The surface that this antibody Fv covered was a face of beta strands on an HMA domain-containing protein from Pentapetalae, where valine, leucine, isoleucine and methionine side chains lay among serines, a glutamine and an arginine. Everything said here about binding, structures and outcomes alike, was computed rather than measured.

Target sequence: MKQVIVFKVQMACGKSRVKARTVVAKACGVNSLALQGDDRIVVSGDGIDAAHLTYCLRKKVGHTDIISIMLMHQ

Starting design: VH: QVQLVQSGAEVKKPGSSVKVSCKASGYISDAEIYSWVRQAPGQGLEWIGGILDVLNLLNYNAKFQGRVTITVDKSTTTAYMELSSLRSEDTAVYFCARSDILDYHFGMDVWGQGTTVTVSS VL: DIQMTQSPSSLSASVGDRVTITCKASQSVSIYLAWYQQKPGKAPKFLIYAASSLGSGVPDRFSGSGSGTDFTLTISSLQPEDFATYFCQQYLYSPKTFGQGTKLEIK

The two are predicted to dock like this:
């Protein structure tokens, strides 16, 4: 199942933004990502475990919520 | 305040193609989705497809796959929808809409005025 | 595709009435549901996202509720400018799909 997920992540400083990128890029199923504004990460991929990725971002980076998901069938 | 201004009405013959433009003006965020929705006379709304600009990610309704092409010219902030192999049932008003995923997620919060496309033999 | 079914298809009501429109999804769409208002000859107007969150500038007489498969739009005290057709839309699954619309006529 292909997905687009928008996360809101507390990542005020450059170190936390780098860490957020790393956490997302290492996650299974991630094809691409972009940081937008101060606190958004837009992620696309296939078979992403959104709940687990949220947990990893909360533990390693900062407060994280899923803002929106879109699911695409191929 | 974002505005979407679409190209003018089109009259087309069956078998031809139409390309509708949608120019965005005003404050534009980096996280825009441009969507195309049509409405046949007296009918409801039908989603055609869209593009997530920041990831250049296309998403088409399978009903139109193979007949539709959605593009964005980032230098002019103009989205395009081209529909080929036109039939009379493609007669509709075609709307562009945008979503700012920083504010309203995938909700389409700004709409163009619509472009009437009439396909008749 | 996710089928969105609205009820009723049309209704008449008086100014000041409380109006409720329902929307049912053929499978769960979580909270990823929007509502739009459309007047004749005009583009749709964004009302609600995430099932219950109001768009900017939308009067607070509009409210939305629900999750999963069953959703409602409520207008708490109907005004003359609320004459329109209302559409729900799910945006969890591609293709994004709209309900067939509910035409609200002011008596």
């Amino acid at each position: 199942m292909k997905q687009v997920i928008v996360f809101k992540v507390q990542m005020a400083c450059g170190k936390s933004r780098v860490k957020a990128r790393t956490v997302v890029a290492k996650a299974c199923g991630v094809n691409s990502l972009a940081l937008q504004g101060d606190d958004r990460i837009v992620v696309s991929g296939d078979g992403i475990d959104a709940a687990h990725l949220t947990y990893c971002l909360r533990k390693k980076v900062g407060h994280t919520d899923i803002i929106s998901i879109m699911l695409m069938h191929q | 305040q974002v505005q979407l201004v679409q190209s003018g009405a089109e009259v087309k013959k069956p078998g031809s193609s139409v390309k509708v433009s949608c120019k965005a003006s005003g404050y534009i965020s980096d996280a825009e989705i441009y969507s195309w929705v049509r409405q046949a006379p007296g009918q409801g709304l039908e989603w055609i497809g869209g593009i997530l600009d920041v990831l250049n990610l296309l998403n088409y309704n399978a009903k139109f796959q193979g007949r539709v092409t959605i593009t964005v010219d980032k230098s002019t902030t103009t989205a395009y929808m081209e529909l080929s192999s036109l039939r009379s049932e493609d007669t509709a008003v075609y709307f562009c809409a945008r979503s700012d995923i920083l504010d309203y997620h995938f909700g389409m919060d700004v709409w163009g005025q619509g472009t009437t496309v009439t396909v008749s033999s | 595709d996710i089928q969105m079914t609205q009820s009723p298809s049309s209704l008449s009501a008086s100014v000041g009435d409380r109006v409720t429109i329902t929307c049912k999804a053929s499978q769960s769409v979580s909270i990823y549901l929007a509502w739009y208002q459309q007047k004749p000859g005009k583009a749709p107007k964004f009302l609600i996202y995430a099932a219950s969150s109001l768009g900017s500038g939308v009067p607070d007489r509009f409210s939305g509720s629900g999750s999963g498969t069953d959703f409602t739009l409520t207008i708490s005290s109907l005004q003359p400018e609320d004459f329109a057709t209302y559409f729900c839309q799910q945006y969890l699954y591609s293709p994004k799909t709209f309900g067939q619309g509910t035409k609200l006529e002011i008596k």

Binder residues carry the prefix H: for the heavy chain or L: for the light chain, and target residues have no prefix. Numbering is sequential along each chain and follows no antibody scheme.

In the starting design, H:A31 and H:V54 rested against Q36, and H:L55 against L33 and V42. From CDR-H3, H:I101 covered V6 and V42, H:L102 lay along Q36 and R40, H:H105 met I67 and S68, and H:F106 reached V6 and the stretch from S68 to M70. The light chain placed L:Y32 on S68, while L:L92 and L:S94 formed backbone hydrogen bonds with L71. Each variant was made from, and compared with, the best design so far, called the reference.

The first variant combined L to I at position H:58 with I to S at position L:31, and it was computed to be neutral. Neither site, one in CDR-H2 and the other in CDR-L1, kept any lasting contact with the target before or after mutation. That probably explains why even a switch from hydrophobic to polar was tolerated. The starting design remained the reference.

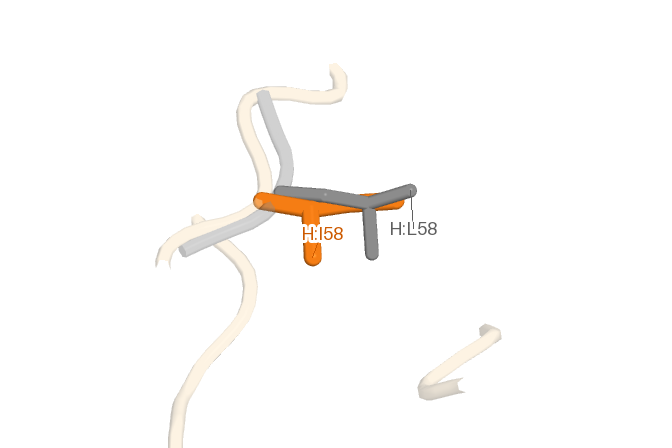
L to I at position H:58, with the old side chain gray and the new one orange; target residues, blue in the close-ups, are too distant to appear here. Throughout, dashed lines are the polar contacts of just the one model drawn; the discussion ignores those that don't recur across predictions.

A mutation of L to I at position H:57 made no appreciable computed difference. This CDR-H2 leucine had only grazed V4, S44 and M72, whereas the isoleucine settled against M72. Moving the branch point of an equally sized side chain apparently adjusted a peripheral contact to little effect, and the mutation was not kept.

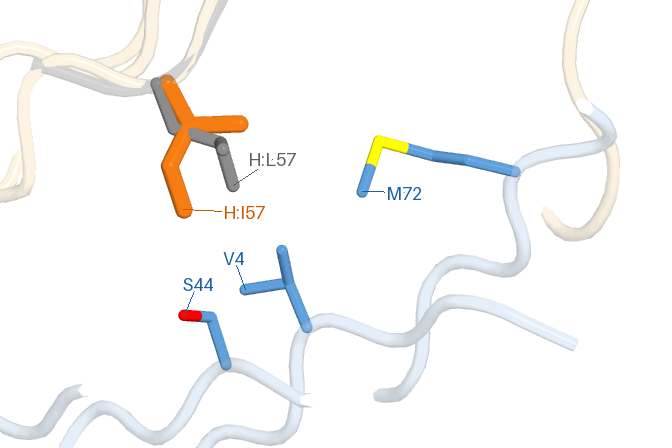
L to I at position H:57, beside target residues V4, S44 and M72.

Pairing V to Q at position H:54 with Y to R at position L:93 was computed to be strongly unfavorable. The valine had lain against Q36, and the CDR-L3 tyrosine against L71. The variant could not be placed reliably on the target, so its contacts were unknown. Both mutations put more polar groups at packing sites, but neither could be blamed individually, and both were dropped.

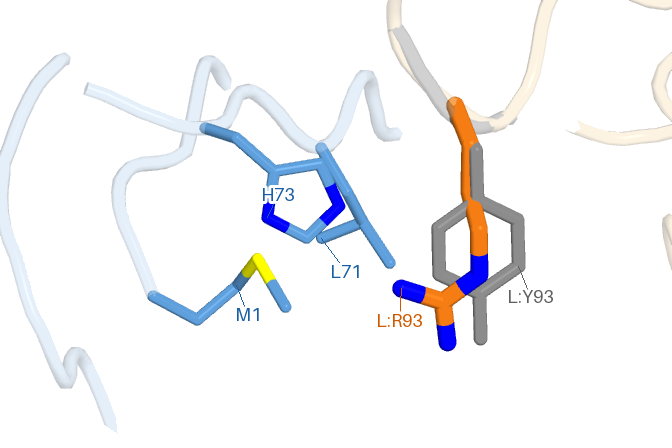
Y to R at position L:93, with target residues M1, L71 and H73.

The next variant carried L to I at position H:57 and L to Y at position H:102, and its computed effect was unfavorable. In the reference, H:L57 made only glancing contacts, while H:L102 packed against Q36 and R40 and hydrogen-bonded to R40 through its backbone. No dependable arrangement emerged for the variant. Since the H:57 mutation had been neutral alone, the tyrosine was the likelier cause, perhaps because its ring fitted poorly in the space leucine had filled. The reference stood.

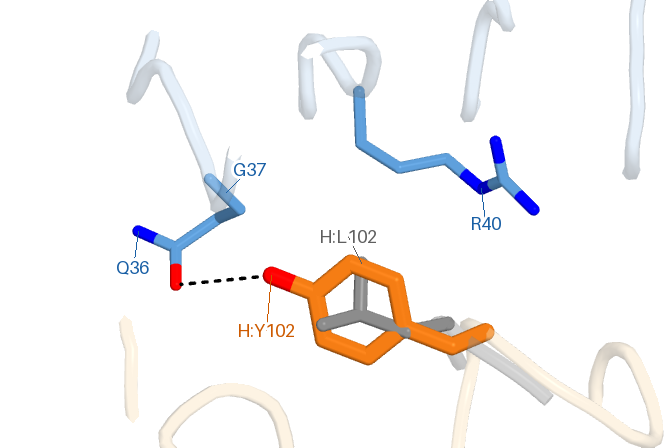
L to Y at position H:102, near target residues Q36, G37 and R40.

Changing L to F at position H:55 was computed to be strongly favorable. Where the leucine had touched L33 and V42, the phenylalanine spread across S32, L33 and A34 on one strand and V42, V43 and S44 on another. A broad, flat ring can cover both backbone and small side chains on a sheet, which plausibly explains the gain. Nearby, H:L52 came to rest on V4 and H:L57 on M72, although H:H105 lost its packing with I67, as did L:L92 with I69. This variant became the reference.

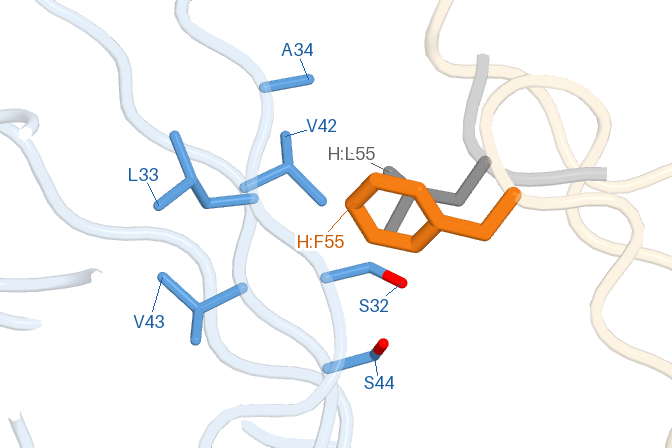
L to F at position H:55, with target residues S32 to A34 and V42 to S44.

Together, F to R at position H:55 and Y to R at position L:93 were computed to be highly unfavorable. They removed the ring spanning the L33 and V42 strands and the ring beside L71, and the prediction no longer settled on a trustworthy complex. Burying arginine's charge against hydrophobic residues is generally costly. The L:93 mutation was never tried alone, however, so the shares of the loss could not be separated. Neither mutation was retained.

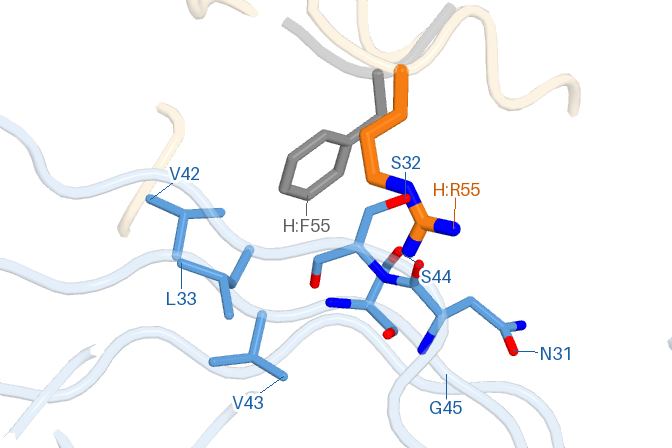
F to R at position H:55, overlaid on the reference pose, with target residues N31 to L33 and V42 to G45.

For L to T at position H:102, the computed outcome was unfavorable. Threonine still touched Q36 and made a backbone hydrogen bond to R40, but it no longer packed against that arginine. The hydrogen bond from H:H105 to the I67 backbone and the contact of L:S94 with M72 also disappeared. Arginine has a nonpolar stem beneath its charged tip, and leucine, which stayed, may have had the length needed to lie along it.

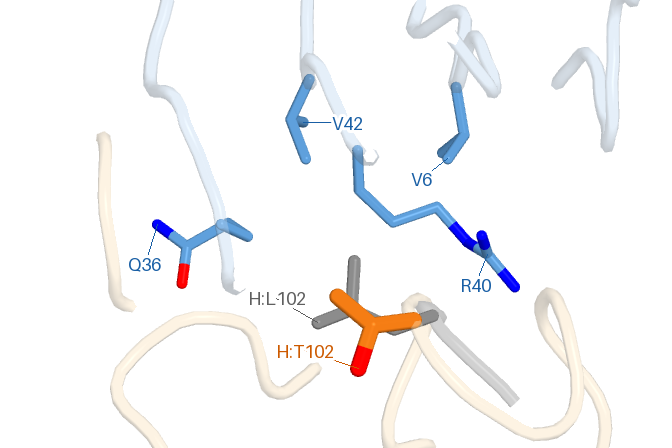
L to T at position H:102, among target residues V6, Q36, R40 and V42.

The mutation H to G at position H:105 was computed to be favorable. The histidine had hydrogen-bonded to the backbone of I67 and leaned on S68, whereas glycine merely brushed them. The contacts therefore did not explain the gain. Glycine may have relieved crowding or allowed CDR-H3 an easier backbone conformation. This variant, carrying both H:F55 and H:G105, took over as the reference.

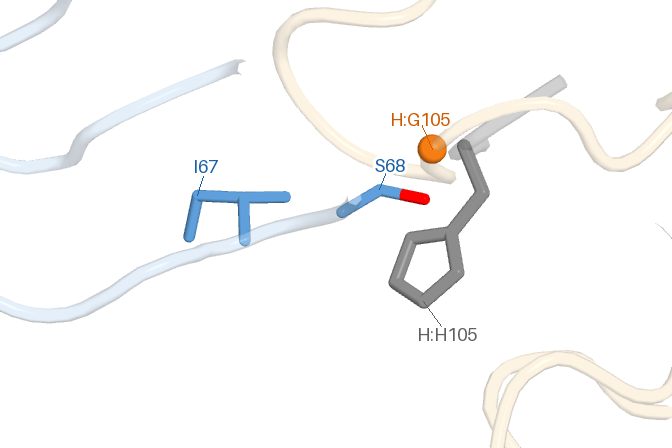
H to G at position H:105, next to target residues I67 and S68.

A variant with F to I at position H:55 was computed to be markedly unfavorable and was set aside. Isoleucine kept V42 and reached V4, but gave up S32, L33, A34 and S44, and H:L52 lost its hold on V4. With both leucine and isoleucine ranking well below phenylalanine, hydrophobicity alone seemed insufficient here. The breadth of the ring probably mattered.

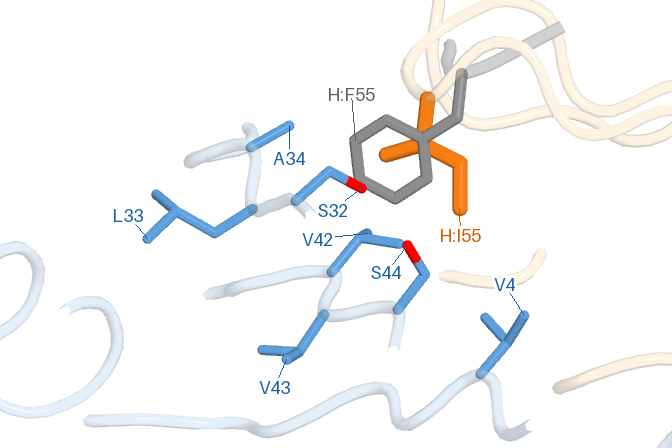
F to I at position H:55, with target residues V4, S32 to A34 and V42 to S44.

With K to F at position L:96, the computed result was essentially unchanged. The CDR-L3 lysine had scarcely reached M70, and the phenylalanine packed against it. Aromatic rings are usually good partners for methionine, yet this added contact brought no clear advantage by itself, and the reference kept its lysine.

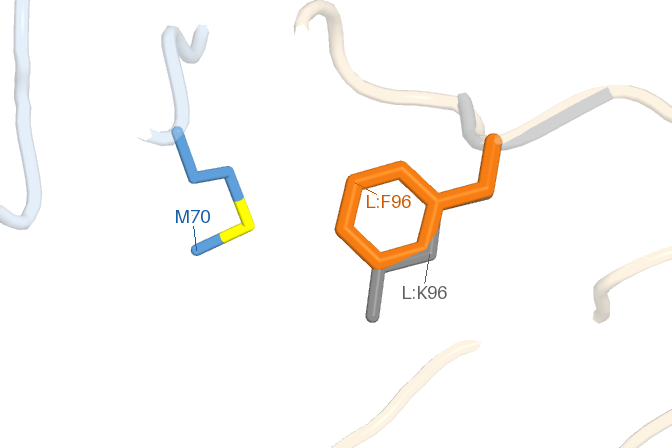
K to F at position L:96, beside target residue M70.

Mutating Y to R at position L:91 was computed to be very unfavorable. The tyrosine had only skimmed S68, I69 and M70, and the arginine still skimmed I69 and M70. The variant even gained packing of L:Y32 on I69 and L:K96 on M70, so target contacts offered little explanation. The tyrosine may have supported the neighboring loops, or a further positive charge near L:K96 may have been costly. The mutation was discarded.

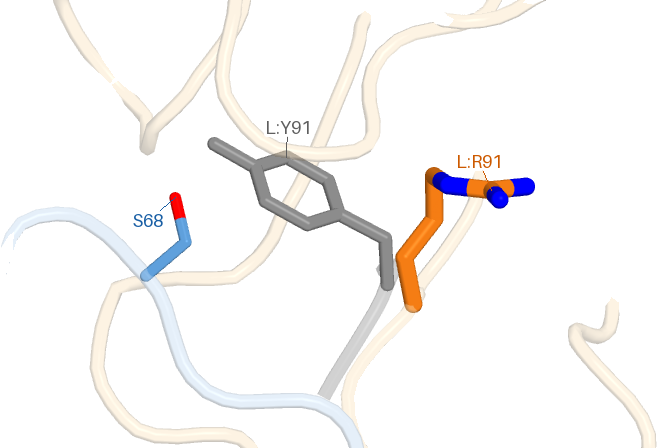
Y to R at position L:91, with target residue S68.

The computed effect of L to P at position L:92 was strongly unfavorable. The backbone hydrogen bond with L71 survived, as is possible for proline, whose carbonyl can still act as an acceptor. What vanished was the leucine's packing against I69 and L71. That loss, possibly compounded by proline's constraint on the loop, suggested that the hydrogen bond needed hydrophobic cover beside it. Leucine was retained.

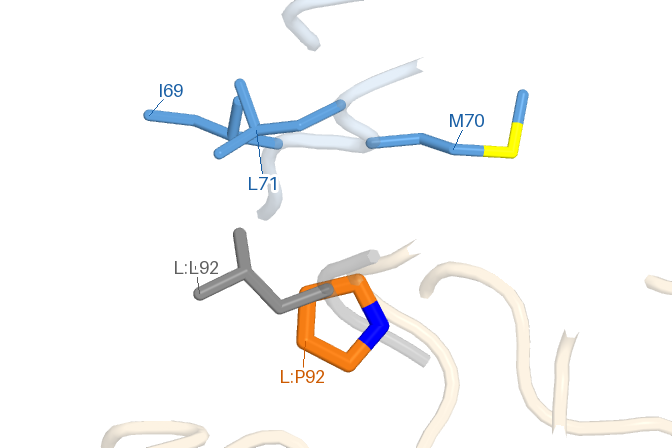
L to P at position L:92, along target residues I69, M70 and L71.

Next came F to Y at position H:106, which was computed to be highly unfavorable. In the reference, the phenylalanine contacted V4, S68, I69 and M70, but the tyrosine held on to M70 alone. These side chains differ by just a hydroxyl group. In a snug, largely nonpolar site, that group may have lacked room or a hydrogen-bonding partner and displaced the ring. The reference did not change.

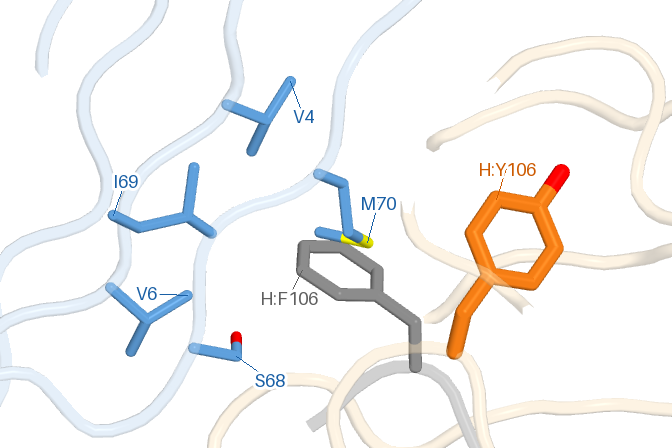
F to Y at position H:106, with target residues V4, V6 and S68 to M70.

Combining L to S at position H:102 with Y to G at position L:32 was computed to be strongly unfavorable. Serine made only faint contact with Q36 and R40 and lacked the backbone hydrogen bond to R40, while glycine lost the tyrosine's contact with S68. Shrinking both side chains thinned the interface in separate places, and either or both could have caused the decline. Neither was carried forward.

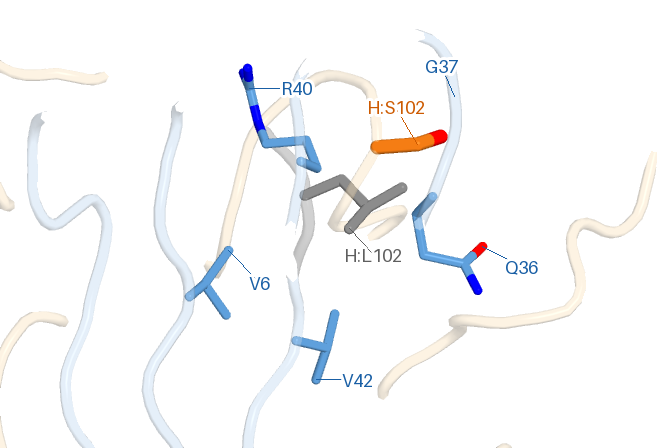
L to S at position H:102, near target residues V6, Q36, G37, R40 and V42.

A variant joining I to Y at position H:33 with K to F at position L:96 was computed to be favorable. The CDR-H1 tyrosine packed against M70, as the isoleucine had, and the phenylalanine turned lysine's marginal approach to M70 into real packing. Meanwhile, H:L57 drew away from M72 and H:F106 from I69. Because the L:96 mutation alone had been neutral, the tyrosine appeared necessary, but whether it acted independently or with the other ring around the methionine remained unresolved. Both mutations entered the reference.

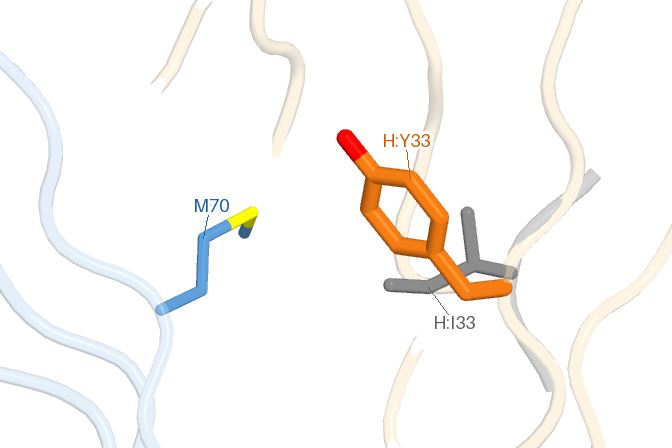
I to Y at position H:33, beside target residue M70.

That variant was the best overall and was computed to be far more favorable than the start. It carried H:Y33, H:F55, H:G105 and L:F96, and its confidently predicted interface also included a salt bridge between H:D103 and R40.

Final design: VH: QVQLVQSGAEVKKPGSSVKVSCKASGYISDAEYYSWVRQAPGQGLEWIGGILDVFNLLNYNAKFQGRVTITVDKSTTTAYMELSSLRSEDTAVYFCARSDILDYGFGMDVWGQGTTVTVSS VL: DIQMTQSPSSLSASVGDRVTITCKASQSVSIYLAWYQQKPGKAPKFLIYAASSLGSGVPDRFSGSGSGTDFTLTISSLQPEDFATYFCQQYLYSPFTFGQGTKLEIK

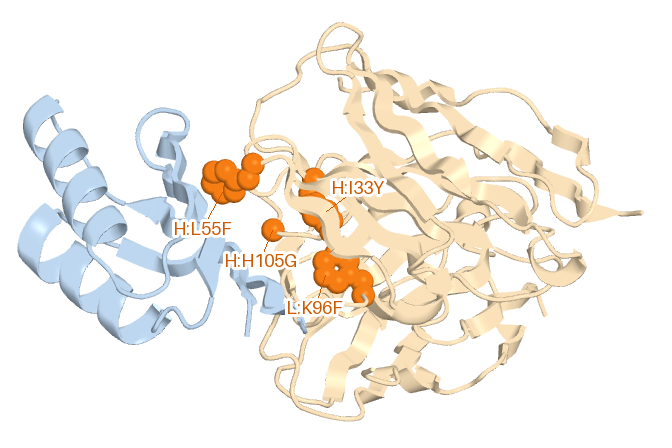
The whole final complex, with the target pale blue, the binder pale orange and the side chains that differ from the start as orange spheres.

For this target, the predictions favored broad, closely fitted hydrophobic cover across the strands. The clearest preferences were for phenylalanine at H:55, over the L33 and V42 strands, and phenylalanine at H:106, against V4 and M70. Leucine was preferred at H:102, along Q36 and R40, and at L:92, where packing accompanied a backbone hydrogen bond with L71. The predictions also favored aromatic rings at H:33 and L:96 together around M70, glycine at H:105 and tyrosine at L:91, the last two for reasons that contacts did not reveal.

They argued against aliphatic replacements at H:55, a hydroxyl on the H:106 ring, small polar residues or probably a bulky ring at H:102, proline at L:92 and arginine at L:91. Arginine at H:55 or L:93, glutamine at H:54 and glycine at L:32 appeared only in unfavorable pairs, so the predicted case for avoiding each was less direct.